Interviewer: What is the target, and where does the binder meet it?

Designer: It is a phage ABA sandwich domain-containing protein from Cupriavidus, possibly just one domain of it. The site consists mainly of strands and their adjoining loops, with an arginine contributed by a helix.

Interviewer: The target sequence is: MMEPASVEEIVMIEAAARAAGYEVRRYRVRDLEVVHVGVGDQWALFDPRRHDGDAYRLLVDCKLSLRVGTKHAVATAWPGDRALDCFEDVGENPAAAGRMAITRAAAALHEHRSKEAA

The starting design, a 70-residue minibinder, is: SEAERAAEIIIKWIRIGDLDPADESDLKDVFASNLPHFSRESRERLRRVFRARAGKSELAKELLRQLENN

Co-folded model of the target and the binder:
Amino acid sequence: MMEPASVEEIVMIEAAARAAGYEVRRYRVRDLEVVHVGVGDQWALFDPRRHDGDAYRLLVDCKLSLRVGTKHAVATAWPGDRALDCFEDVGENPAAAGRMAITRAAAALHEHRSKEAA
Amino acid sequence: SEAERAAEIIIKWIRIGDLDPADESDLKDVFASNLPHFSRESRERLRRVFRARAGKSELAKELLRQLENN
């Protein structure tokens, strides 16, 4: 059973998708807000926090790097020639921490680009 | 912001310690990359924590120096 995403979480996922250059739609299924991205002629659920494939696609498409240690996960974006590192505590689930770090880094990359364009 | 989140995580682990060399290296990298983006409030919190720990932690001492030089 999926937990409802907060407004902040939805905004972050949308920003991450935009950093990757995906077409993005917010979609309501019953009482849940979810994010879909364009795949060919279809829309697919996108949640890089929960799905390894979605996170891996962000890693590749946003040209991020990821380091997962015993205490921290660090994902790095390069919005220019400077690194932007996003930090996450590992807790009990290193893969989940890694996915979250990736999502935050992609979202931060989008936010950086948005400020530059303004 | 991501810089504020990074500062909170850095503060947490500076206070706890118990970092192996790889985790220390990652924390140093995150600190360096976020340093230009810390708010005045976050920089002050980081400074206080690093000063409090500098006598017992070489990591805290090093990060304090970086804050003061930037």
């Amino acid at each position: 059973m999926m937990e409802p995403a907060s407004v902040e979480e939805i905004v972050m996922i949308e920003a991450a998708a935009r950093a990757a250059g995906y077409e993005v739609r917010r979609y309501r299924v019953r009482d849940l807000e979810v994010v879909h991205v364009g795949v060919g002629d279809q829309w697919a659920l996108f949640d890089p926090r929960r799905h390894d494939g979605d996170a891996y696609r962000l890693l590749v498409d946003c040209k991020l790097s990821l380091r997962v240690g015993t205490k921290h996960a660090v994902a790095t974006a390069w919005p220019g020639d400077r690194a932007l590192d996003c930090f996450e505590d590992v807790g009990e689930n290193p893969a989940a921490a890694g996915r979250m770090a990736i999502t935050r880094a992609a979202a931060a990359l989008h936010e950086h680009r948005s400020k530059e364009a303004a | 912001s991501e810089a504020e989140r990074a500062a909170e995580i850095i503060i947490k682990w500076i206070r706890i310690g118990d970092l192996d060399p790889a985790d220390e290296s990652d924390l140093k990298d995150v600190f360096a990359s976020n340093l230009p983006h810390f708010s005045r409030e976050s920089r002050e919190r980081l400074r206080r924590v690093f000063r409090a720990r500098a006598g017992k932690s070489e990591l805290a001492k090093e990060l304090l120096r970086q804050l003061e030089n930037n």

How do they fit together?

Designer: Every structure and outcome here reflects a computed prediction of the interface, with nothing measured in a lab. The binder's first helix lies against target Phe87, with salt bridges to Arg104, Glu88 and Asp89. Its second helix runs from the target loop at Thr70 and Lys71, past Arg67 and Val74, to Asp85. Each variant is built on the running best and compared with it.

Interviewer: What does Ser33→His do in the binder's second helix?

Designer: It is predicted to boost binding. Serine hydrogen-bonds to target Asp85, and histidine keeps that bond while also reaching Ala83. Nearby, binder His37 gains a hydrogen bond to target Arg82. The larger polar side chain may help by covering more surface. This becomes the running best.

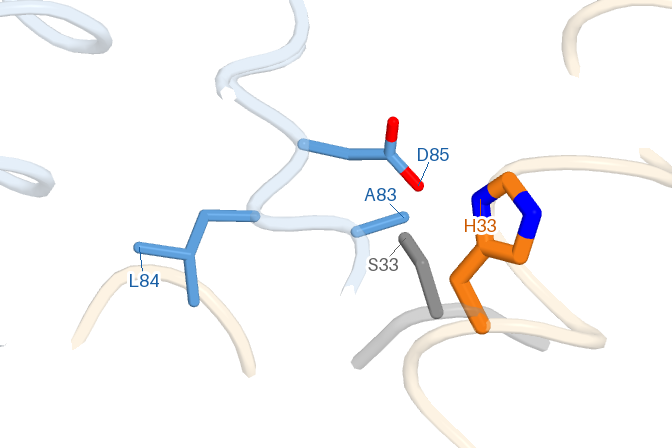
Binder Ser33→His, with the old side chain gray, the new one orange, and target Ala83, Leu84 and Asp85 blue. Dashes in these pictures mark polar contacts in a single prediction; only those that persist from model to model count as bonds in the text.

Interviewer: And Asp26→Leu, in the same helix?

Designer: Computed binding goes down. Leucine still touches target Arg67 and Val74, but cannot form aspartate's salt bridge with Arg67. Among other shifts, binder Glu2 loses its salt bridge to target Arg104. Leucine seems to surrender a charge pair without finding new partners, so Asp26 stays.

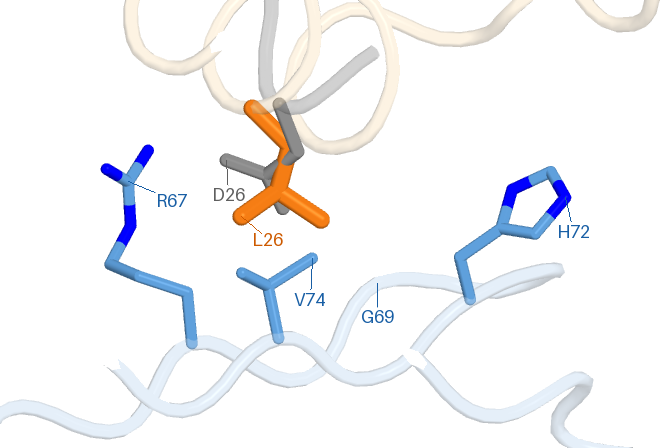
Binder Asp26→Leu beside target Arg67, Gly69, His72 and Val74.

Interviewer: What about Trp13→His together with His33→Lys?

Designer: The pair is predicted to be severely damaging. Binder Trp13, in the first helix, lies against target Lys71 and His72 and hydrogen-bonds to Asp89, while binder His33 bonds to target Asp85. With both replaced, the binder cannot be placed reliably. Neither mutation can be blamed alone, and neither is kept.

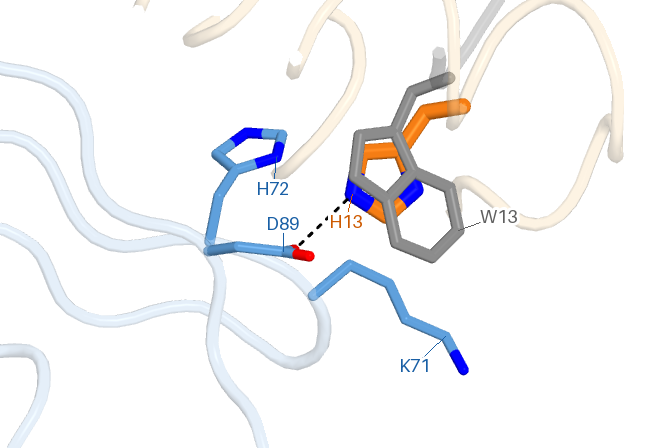
Binder Trp13→His near target Lys71, His72 and Asp89.

Interviewer: How does Asp23→Ser fare with His33→Ser?

Designer: Together they are predicted to be tolerated, leaving binding about level. In the second helix, Asp23 hydrogen-bonds to the backbone of target Thr70 and Lys71, and serine retains a bond to Thr70. Binder Ser33 bonds to the backbone of target Ala83 and Asp85. These polar contacts may substitute for the old ones, though opposing effects could also cancel. The running best is unchanged.

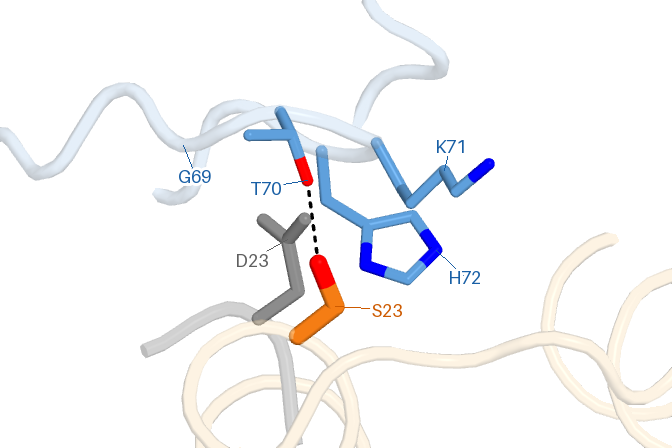
Binder Asp23→Ser beside target Gly69, Thr70, Lys71 and His72.

Interviewer: What happens with Val30→Gly, in the second helix?

Designer: Computed binding goes up. Valine touches target Val74, Asp85 and Phe87, whereas glycine makes a backbone hydrogen bond to Asp85. Binder Ala6 now meets target Phe87, and binder Asp23 and Asn34 gain hydrogen bonds, although some other contacts disappear. Glycine usually costs helix stability, but here removing the side chain may let the helix settle closer. Gly30 is carried forward.

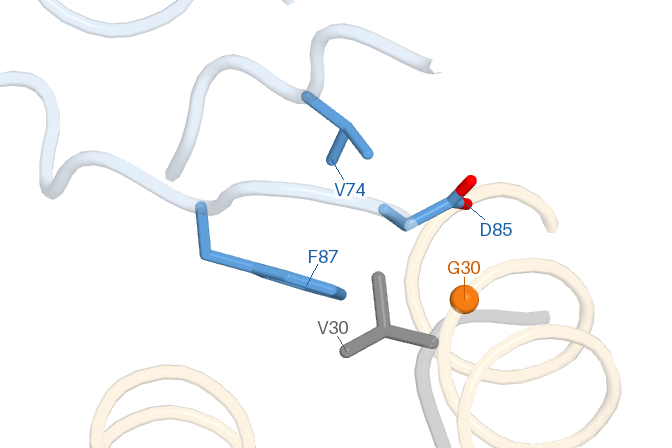
Binder Val30→Gly with target Val74, Asp85 and Phe87.

Interviewer: And Ile9→Gln, in the first helix?

Designer: It is predicted to diminish binding sharply. Isoleucine rests against target Phe87, and the glutamine variant has no dependable arrangement on the target. A polar amide is probably a poor substitute for a hydrocarbon beside that ring. Ile9 stays.

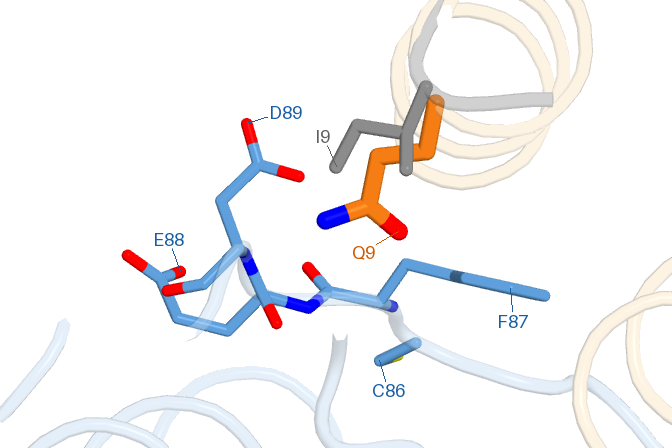
Binder Ile9→Gln, overlaid on the earlier design's pose, near target Phe87, Glu88 and Asp89.

Interviewer: What comes of Asp26→Trp?

Designer: Computed binding goes down steeply. Tryptophan touches target Arg67, Val68 and Gly69, but the salt bridge is gone, and binder Asn34 no longer nestles against target Asp85. The rigid ring may fit too awkwardly to repay the lost charge pair. It is discarded.

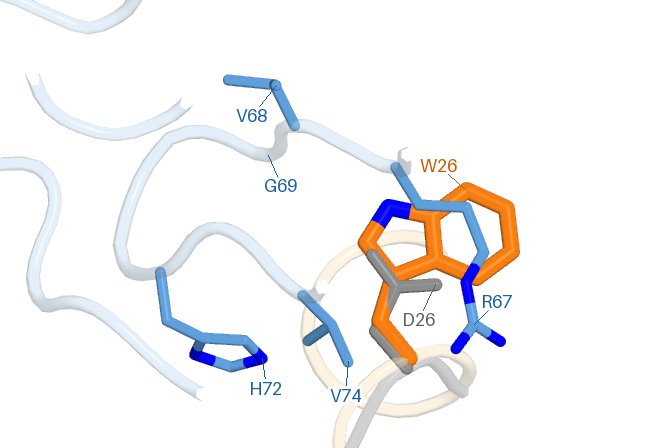
Binder Asp26→Trp among target Arg67, Val68, Gly69, His72 and Val74.

Interviewer: How about Asp26→Met with Asn34→Met?

Designer: This combination is predicted to be advantageous. Met26 also gives up the salt bridge, but spreads across target Arg67, Val68, Gly69, His72, Ala73 and Val74. Further along the helix, Met34 trades a hydrogen bond to the backbone of target Asp85 for contact spanning Leu84 and Asp85. Flexible side chains may follow these strands well, though the credit cannot be divided between them. Both enter the running best.

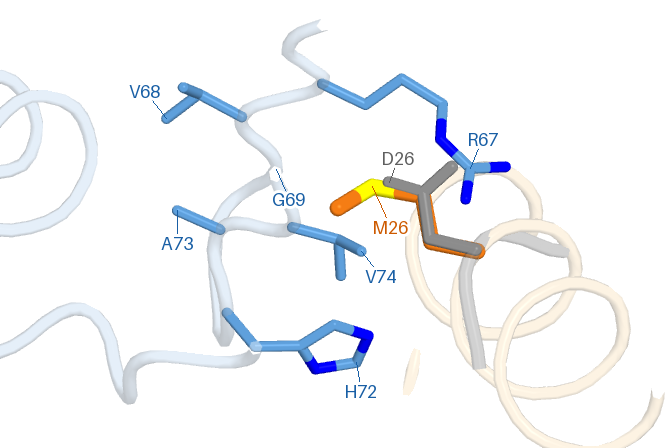
Binder Asp26→Met with target Arg67, Val68, Gly69, His72, Ala73 and Val74.

Interviewer: What does His33→Phe do?

Designer: It is predicted to diminish binding. Phenylalanine keeps histidine's contact with target Ala83 and Asp85 but cannot hydrogen-bond to the aspartate. That suggests a ring serves best here when it carries a polar group, and His33 remains.

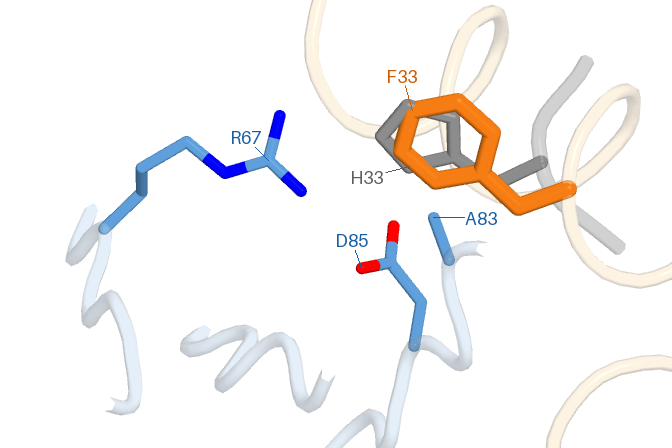
Binder His33→Phe near target Arg67, Ala83 and Asp85.

Interviewer: And Glu2→Leu combined with Asp23→Ala?

Designer: Computed binding goes down a long way. In the running best, Glu2 of the first helix pairs with target Arg104, and binder Asp23 hydrogen-bonds to the target loop at Thr70 and Lys71. Neither new side chain can make such bonds, and the binder's placement becomes uncertain. This variant cannot separate the two effects, and both mutations are dropped.

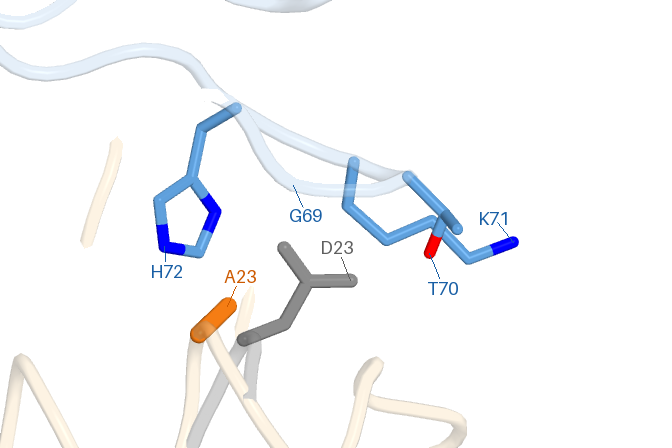
Binder Asp23→Ala, superimposed on the earlier design's pose, beside target Gly69, Thr70, Lys71 and His72.

Interviewer: What about Glu2→Leu alone?

Designer: By itself it is predicted to be highly damaging. Glutamate touches target Cys86 as well as pairing with Arg104, and with leucine no trustworthy complex emerges. Losing the salt bridge is a plausible cause. This mutation could account for the previous result, leaving the effect of Ala23 unresolved. Glu2 stays.

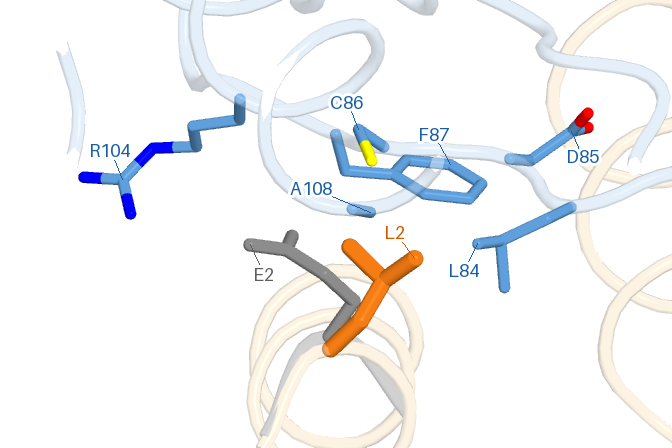
Binder Glu2→Leu, overlaid on the earlier design's pose, near target Cys86, Phe87 and Arg104.

Interviewer: And Glu2→Lys?

Designer: Lysine is predicted to diminish binding greatly. It would put a positive charge where glutamate pairs with target Arg104, although the binding geometry is too uncertain to show any repulsion. Taken with leucine, it suggests that the negative charge matters, and glutamate is retained.

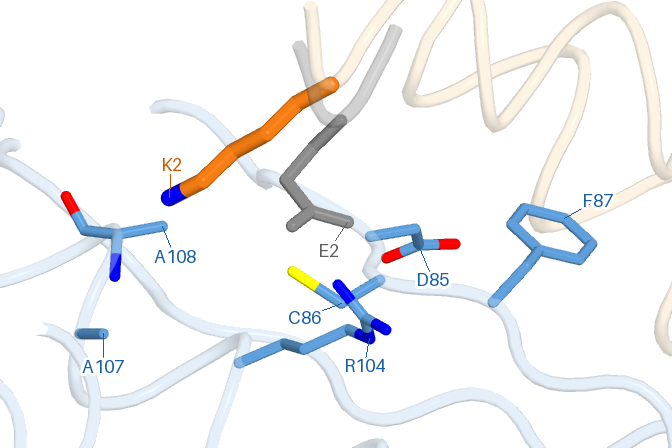
Binder Glu2→Lys, set on the earlier design's pose, near target Cys86, Arg104 and Ala107.

Interviewer: How does Asp23→Ile turn out?

Designer: Computed binding goes down drastically. Aspartate sits against target Gly69 through His72, hydrogen-bonding to Thr70 and the loop backbone. The isoleucine variant finds no reliable placement. Since serine is tolerated here in a paired variant, a small hydrogen-bonding side chain may matter more than charge. Asp23 stays.

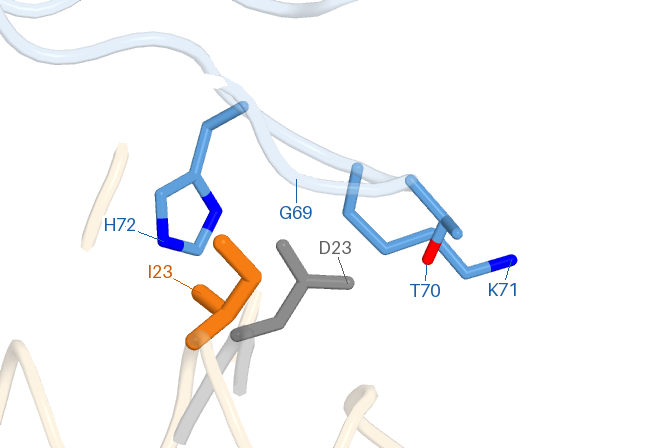
Binder Asp23→Ile, overlaid on the earlier design's pose, with target Gly69, Thr70, Lys71 and His72.

Interviewer: What about Ile9→His?

Designer: That is predicted to be very damaging. Isoleucine contacts target Phe87 and Glu88 in the running best, while histidine leaves the complex too uncertain to assign contacts. As with glutamine, the likely problem is a polar group in a hydrophobic spot. Ile9 is kept.

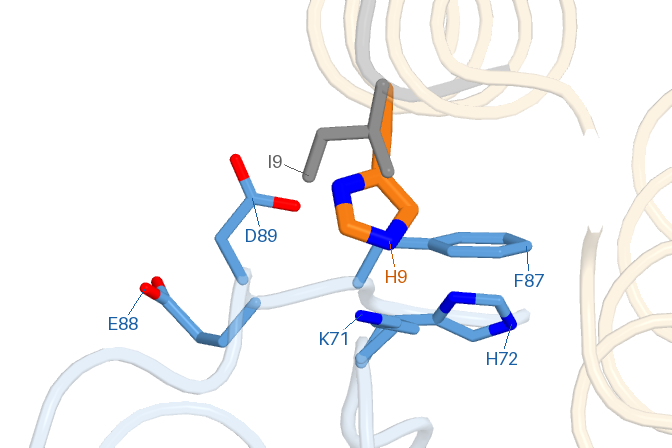
Binder Ile9→His, placed on the earlier design's pose, near target His72, Phe87, Glu88 and Asp89.

Interviewer: What does Met34→Lys bring?

Designer: It is predicted to diminish binding substantially. Lysine touches target Asp85 and hydrogen-bonds to its backbone, but loses methionine's contact with Leu84. Binder Asp23 and Met26 also shed contacts. Nonpolar coverage appears more useful here than a positive charge near the aspartate, so Met34 remains.

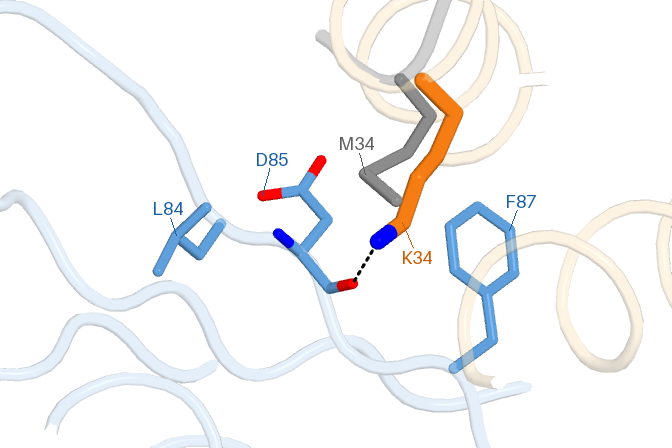
Binder Met34→Lys beside target Leu84, Asp85 and Phe87.

Interviewer: And Ala6→Leu, in the first helix?

Designer: Computed binding goes down sharply. Alanine lies directly against target Phe87, and with leucine the binder has no well-defined position. There is probably too little room for the larger side chain. Ala6 stays.

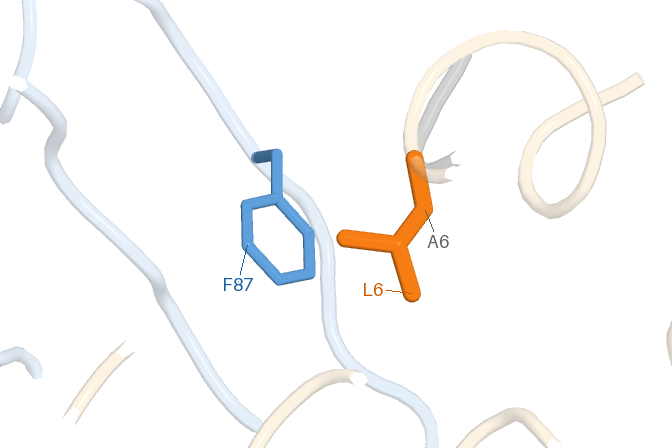
Binder Ala6→Leu, superimposed on the earlier design's pose, beside target Phe87.

Interviewer: What happens with Ala32→Ser, in the second helix?

Designer: It is predicted to boost binding. Neither alanine nor serine makes consistent contact with the target, and binder Met26 loses its contact with target Val74, so the contacts do not explain the gain. Ser32 joins the running best.

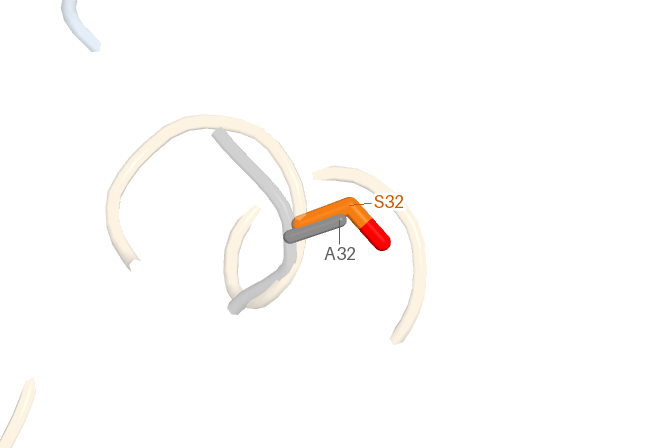
Binder Ala32→Ser, with no target residue close enough to be drawn.

Interviewer: Which design comes out best overall?

Designer: The one carrying Asp26→Met, Val30→Gly, Ala32→Ser, Ser33→His and Asn34→Met. Its predicted binding is far better than that of the starting design, and its interface is modelled with confidence.

Its sequence is: SEAERAAEIIIKWIRIGDLDPADESMLKDGFSHMLPHFSRESRERLRRVFRARAGKSELAKELLRQLENN

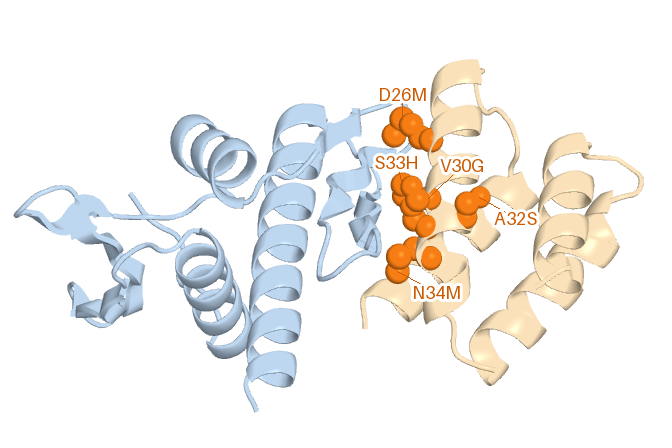
The whole final complex, with the target pale blue, the binder pale orange, and side chains that differ from the start as orange spheres.

Interviewer: So what does this target want from a binder?

Designer: On the binder's first helix, the predictions favor a close hydrophobic fit around target Phe87, with a small alanine at position 6 and isoleucine at 9, and an acidic residue at 2 facing target Arg104. Binder Trp13 also remains in the interface, though its contribution is never isolated.

On the second helix, they favor a small hydrogen-bonding residue at 23 for the target's Thr70 and Lys71 loop, glycine at 30, and histidine at 33 to bond with target Asp85. Methionines at 26 and 34 are favored as a pair, lying along the target's strands. Serine at 32 is favored for no evident reason.

The predictions argue against removing or reversing the charge at 2, adding bulk at 6, and placing polar groups at 9. They also disfavor isoleucine at 23, leucine or tryptophan at 26, a ring that cannot hydrogen-bond at 33, and lysine at 34.